The target is a DUF721 domain-containing protein.

Target sequence: MTSALDGVLARVEPKTPLARLQRVWPGVVGPVLTPHATPTAMSGDGVVTVTCDAAVWAQEMDLLAYELIDRLNAELGPGTVRELRCRATDSAAWARQRRPRRKTERK

Starting minibinder sequence: SRERKREALRELREFVLKETGSIEIAMLAAMKLKEELKKRPESVSPEEIASLAERAYVEAVRAQ

All structures and outcomes here are computed predictions of the binding interface, not measurements.

What happens when the binder's second helix takes the mutation Glu24→Gln? Predicted binding is essentially unchanged, so Glu24 stays. Both side chains rest against the target's Gly30 and Val32 and hydrogen-bond to the Val32 backbone, though Gln gives up a contact with Leu33. The negative charge seems dispensable as long as that bond can form.

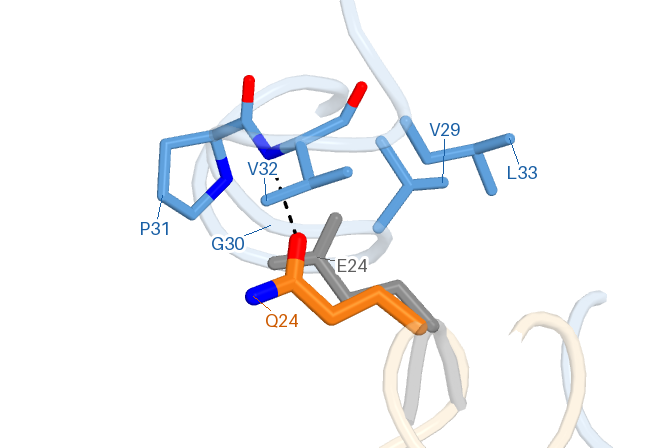
Glu24→Gln beside target residues Val29 to Leu33, with the old binder laid onto the new pose, the old side chain gray, the new one orange and the target blue. The close-ups each come from a single predicted structure, whose polar contacts are dashed; the text counts only contacts that most of the models share.

How does the neighboring mutation Ile23→Asn fare? It comes out far behind in the prediction, with no reliable binding pose. Ile23 lies against the target's Leu68 and the side chains of Glu67 and Arg71, whose stems are hydrocarbon despite their charged tips. A small polar amide is probably a poor cover for that surface.

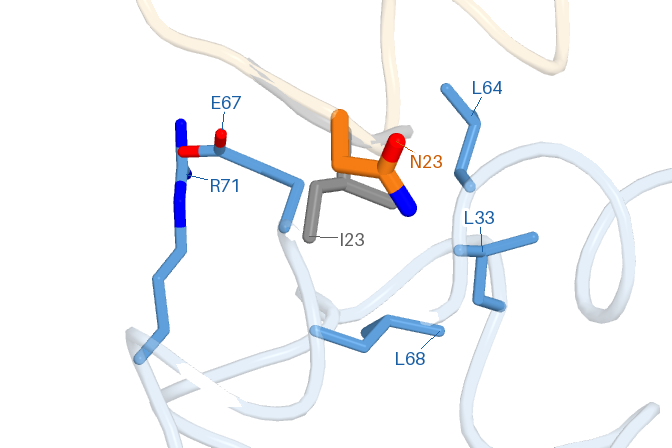
Ile23→Asn laid onto the earlier pose, near the target's Leu64, Glu67, Leu68 and Arg71.

What does Met27→Ala do, a turn further along the same helix? It is predicted to improve binding and becomes the best design so far. Met27 presses against the target's Leu33, Glu60, Met61 and Leu64, while Ala only grazes Leu33, Trp57, Glu60 and Leu64. The long side chain may have been holding the helix away from the target, so that a methyl group lets it settle better.

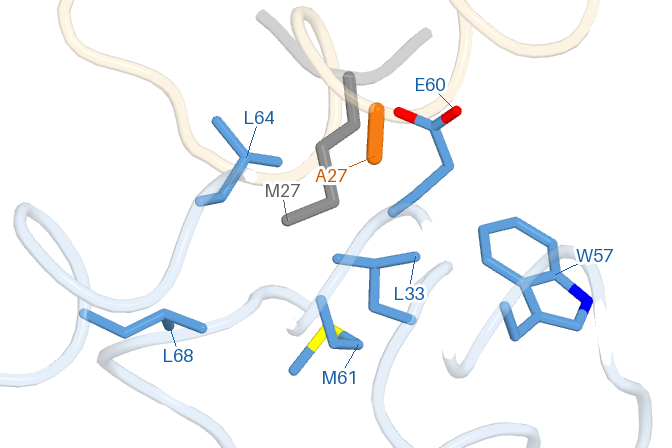
Met27→Ala among the target's Leu33, Trp57, Glu60, Met61 and Leu64.

With Ala27 carried forward, what is the effect of Leu17→Met in the first helix? It is expected to reduce affinity, and Leu17 is kept. Either residue touches the target's Leu64 and Glu67, and the binder's Ala26 even gains a contact with Leu64. The contacts do not explain the loss, though flexible Met may cost more to hold still.

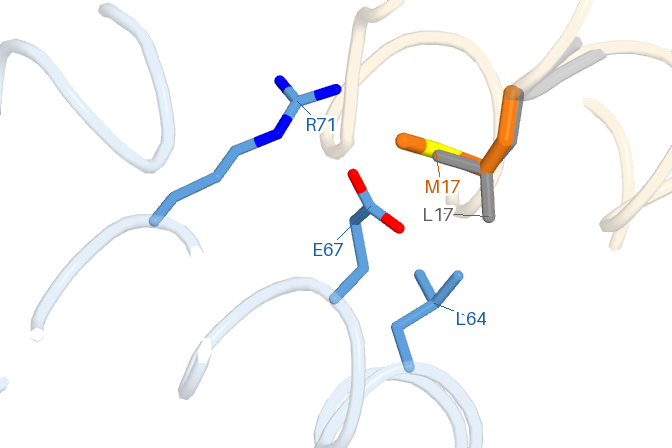
Leu17→Met beside the target's Leu64, Glu67 and Arg71.

What about Gly21→Ala, in the loop joining the binder's first two helices? The two designs finish about level in the prediction, and Gly21 remains. The hydrogen bond to the target's Arg71 survives, which makes sense because it comes from the binder's backbone. Elsewhere, the binder's Arg13 loses contact with the target's Leu64, at no evident cost.

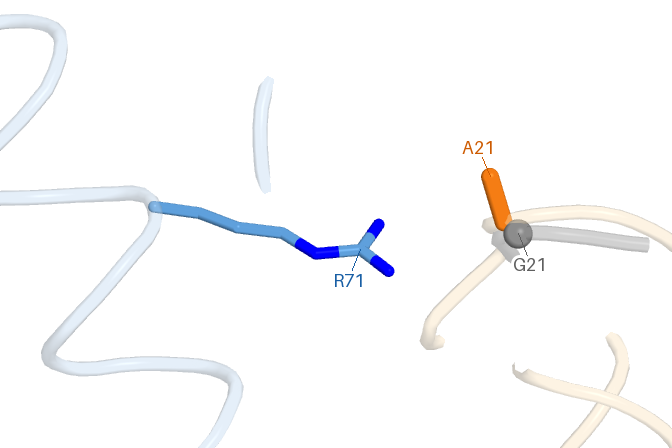
Gly21→Ala next to the target's Arg71.

How does Ile23→Phe compare with the best design so far? Predicted binding is sharply reduced, and the binder cannot be placed with confidence. Phe is hydrophobic, like Ile, but its broad, rigid ring may not fit the space beside the target's Glu67, Leu68 and Arg71. Together with the Asn result, this suggests that both shape and chemistry count here.

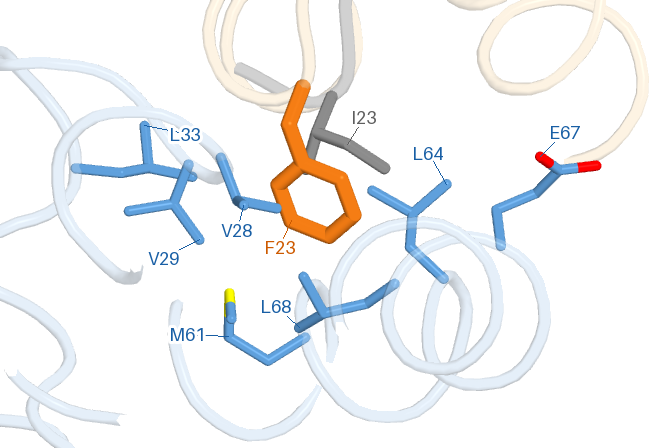
Ile23→Phe with the target's Val28, Leu33, Leu64, Glu67 and Leu68.

What follows from Glu24→Lys/Lys34→Tyr, both in the second helix? The pair is predicted to impair binding severely, leaving the pose uncertain. In the best design so far, Glu24 hydrogen-bonds to the backbone of the target's Val32 and Leu33, while Lys34 bonds to Gln59 and forms a salt bridge with Glu60. Lys cannot accept hydrogen bonds as Glu and Gln can, and Tyr has no positive charge to offer Glu60. Either mutation could be responsible.

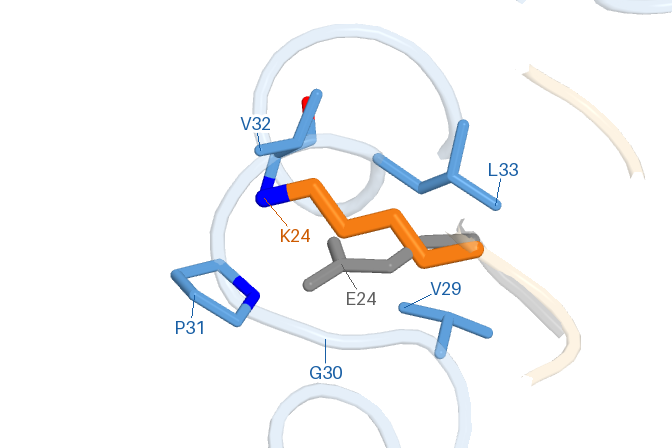
Glu24→Lys laid onto the earlier pose, beside target residues Val29 to Leu33.

What does a step with Arg13→Met/Leu28→Glu bring? Expected affinity falls steeply, and no dependable pose emerges. Arg13, in the first helix, pairs with the target's Glu60 and leans on Leu63 and Leu64; Met cannot make that salt bridge. Leu28, in the second, covers the target's Val32 and Trp57, a nonpolar patch likely to be unfriendly to Glu. This step cannot separate the two effects.

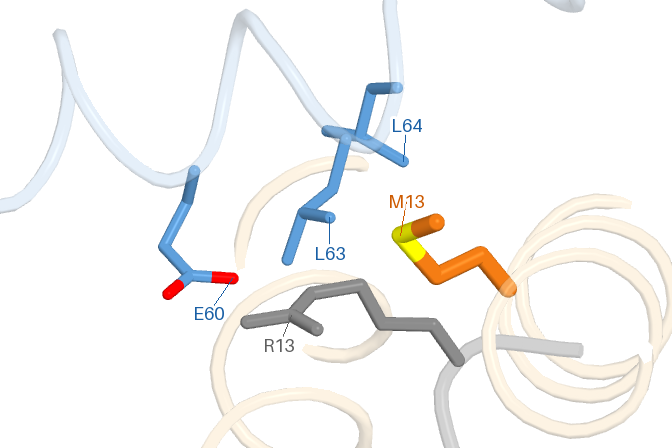
Arg13→Met near the target's Glu60, Leu63 and Leu64.

How does the binder respond to Leu17→Lys/Ala27→Leu/Gln64→Arg? It falls far behind in the prediction, without a trustworthy pose. Lys puts a charge where Leu17 meets the target's Leu64 and Glu67, and Leu restores bulk at position 27, where trimming Met helped. The binder's last residue, Gln64, had only brushed the target's Val32. Crowding at 27 is plausible, but the blame cannot be assigned.

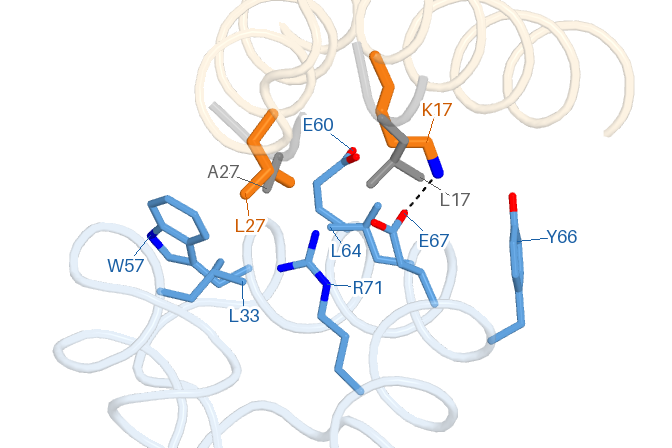
Ala27→Leu and Leu17→Lys with the target's Leu33, Trp57, Glu60, Leu64 and Glu67.

What is the result of Arg13→Tyr/Ile23→Thr? Predicted binding is much weaker, and the binder's position is again unresolved. Tyr gives up the salt bridge from Arg13 to the target's Glu60. Thr branches close to the backbone as Ile does, but offers less hydrocarbon to the target's Glu67, Leu68 and Arg71. Either loss, or both, might account for the drop.

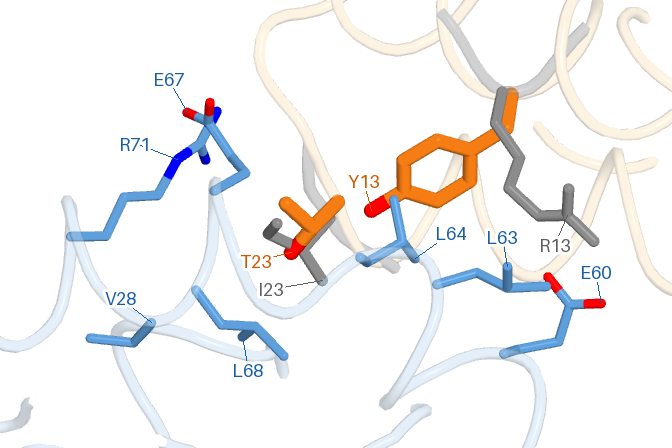
Ile23→Thr and Arg13→Tyr laid onto the earlier pose, near the target's Glu60, Leu63, Glu67, Leu68 and Arg71.

What does Leu28→Ala do on its own? It is expected to reduce affinity greatly. Leu28 reaches the target's Val32 and Trp57, whereas Ala makes no lasting contact with the target. This patch appears to need substantial hydrophobic cover, which would also fit the poor showing of the variant containing Glu28. The same trimming to Ala thus has opposite effects at adjacent positions.

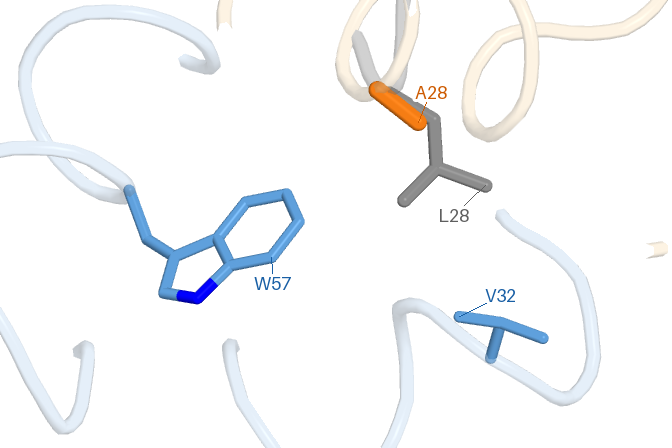
Leu28→Ala facing the target's Val32 and Trp57.

Where does Arg13→Lys/Lys38→Arg leave the design? It lands far behind the best design so far in the prediction, with no credible pose. Both mutations preserve charge. Lys38, in the second helix, has no consistent target contact, so suspicion falls on position 13, where Arg's longer reach and flat, multi-donor tip may suit the target's Glu60, Leu63 and Leu64 better. That remains an inference, since Arg13 has not been changed alone.

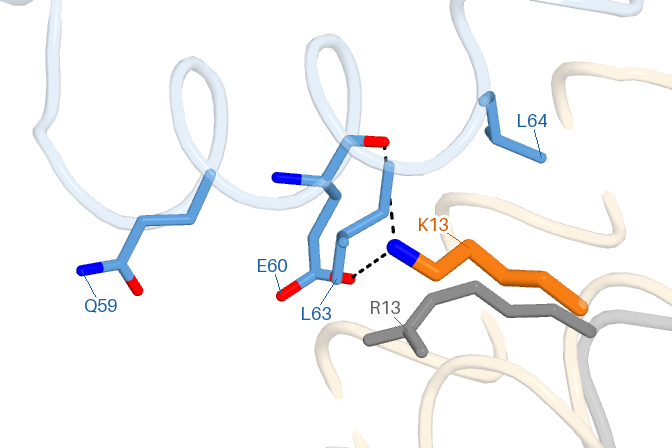
Arg13→Lys beside the target's Gln59, Glu60, Leu63 and Leu64.

How does the second helix take Ala29→Phe/Ala30→Leu? Binding is predicted to be heavily impaired, and the pose is left in doubt. Ala29 does not regularly touch the target, and Ala30 just skims its Glu60. Leu might crowd that glutamate, or Phe might disturb the binder's own fold; the contacts cannot tell which.

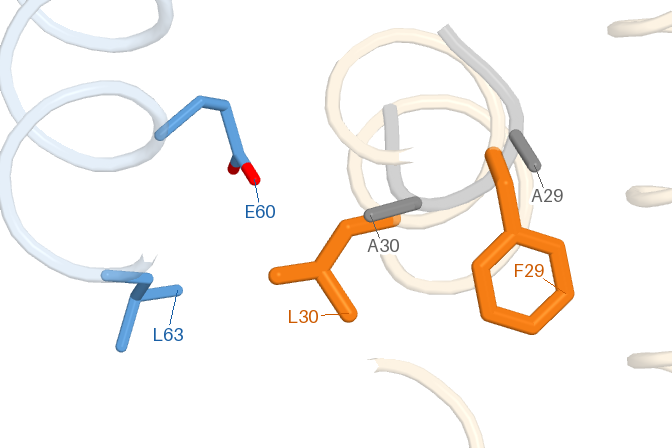
Ala30→Leu and Ala29→Phe with the target's Glu60 and Leu63.

What comes of Arg4→Gln/Met31→Ala/Ala56→Ser, one mutation in each binder helix? The combination is expected to enhance affinity, and all three are carried forward. Positions 4 and 56 have no stable target contact before or after. Met31 spreads over the target's Val56, Trp57 and Glu60, while Ala keeps only Trp57. As with position 27, one turn away on the same face, less bulk may allow a better fit, although the gain belongs to the three mutations together.

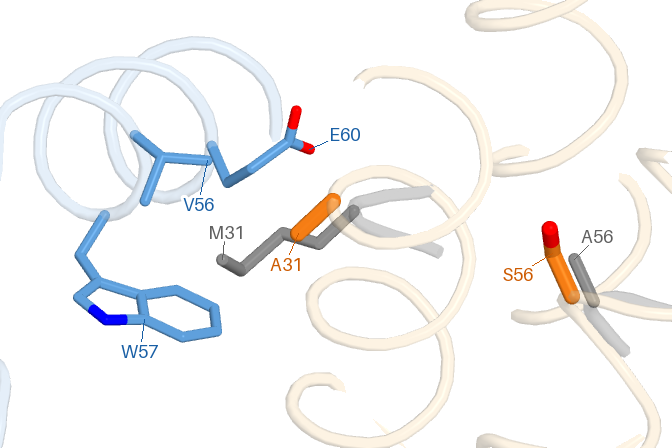
Met31→Ala and Ala56→Ser, shown with the target's Val56, Trp57 and Glu60.

On this new background, what does Ile23→Leu do? Predicted binding drops drastically, and no convincing pose is found. Leu matches Ile in size and hydrophobicity but branches one carbon further from the backbone. Taken with Asn and Phe, this suggests that the surface formed by the target's Glu67, Leu68 and Arg71 selects for the particular shape of Ile.

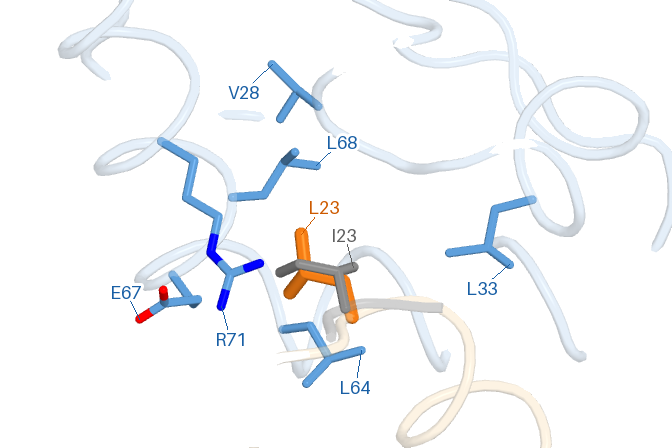
Ile23→Leu among the target's Leu33, Leu64, Glu67, Leu68 and Arg71.

What is the effect of Leu9→Val/Ser51→Arg, in the binder's first and third helices? The pair comes out ahead in the prediction and is kept. Neither position holds a contact with the target before or after, and the binder's Ala27 loses its contact with the target's Leu33. The contacts do not explain the gain, which may come indirectly from how the binder's helices sit together.

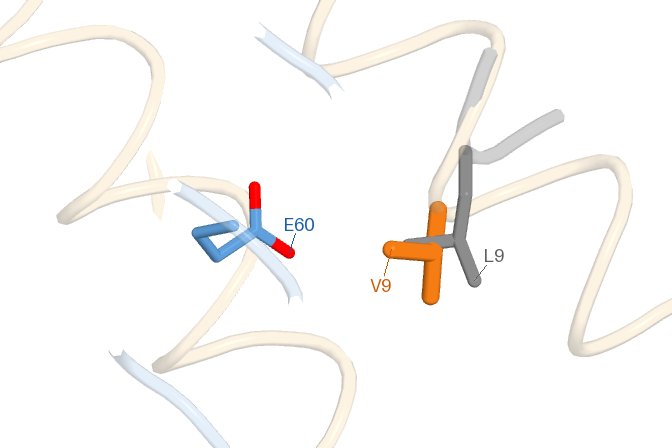
Leu9→Val, shown with the target's Glu60.

The best design overall therefore carries Arg4→Gln/Leu9→Val/Met27→Ala/Met31→Ala/Ser51→Arg/Ala56→Ser. It has a confidently modelled interface and comes out far ahead of the starting design in the prediction.

Final sequence: SREQKREAVRELREFVLKETGSIEIAALAAAKLKEELKKRPESVSPEEIARLAERSYVEAVRAQ

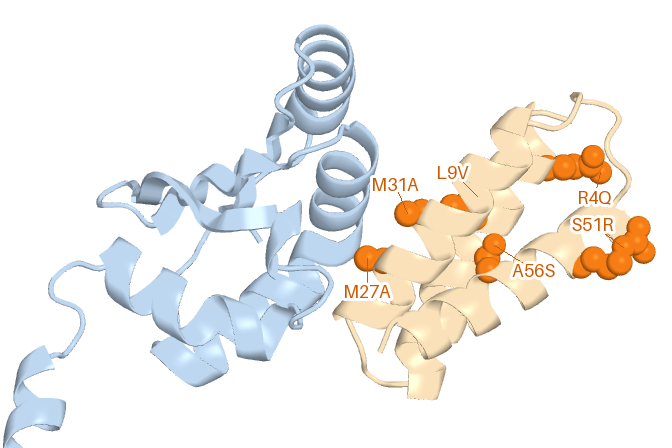
The whole final complex, with the target pale blue, the binder pale orange and the side chains that differ from the start as orange spheres.

For this target, the predictions favor a binder helix with two well-fitted hydrophobic anchors: Ile23 against the target's Glu67, Leu68 and Arg71, and Leu28 over its Val32 and Trp57. The same helix does best with small residues facing the target's Glu60 and Trp57, namely Ala27 and, on less direct evidence, Ala31. In the first helix, Leu17 is preferred to Met beside the target's Glu67.

Polar contacts complete the modelled interface. The binder's Arg13 forms a salt bridge with the target's Glu60 while lying along Leu63 and Leu64, and its Lys34 hydrogen-bonds to the target's Gln59. Binder position 24 takes Glu or Gln to bond with the target's backbone at Val32, and position 21 takes Gly or Ala, its backbone bonding to the target's Arg71.

The predictions argue most clearly against replacing Ile23, even with Leu, shrinking Leu28, or putting Met at 27. Combined mutations also counsel against replacing Arg13, adding bulk at 29 and 30, or pairing Lys24 with Tyr34. Throughout, a side chain that fits its spot appears to matter more than one that touches more of the target.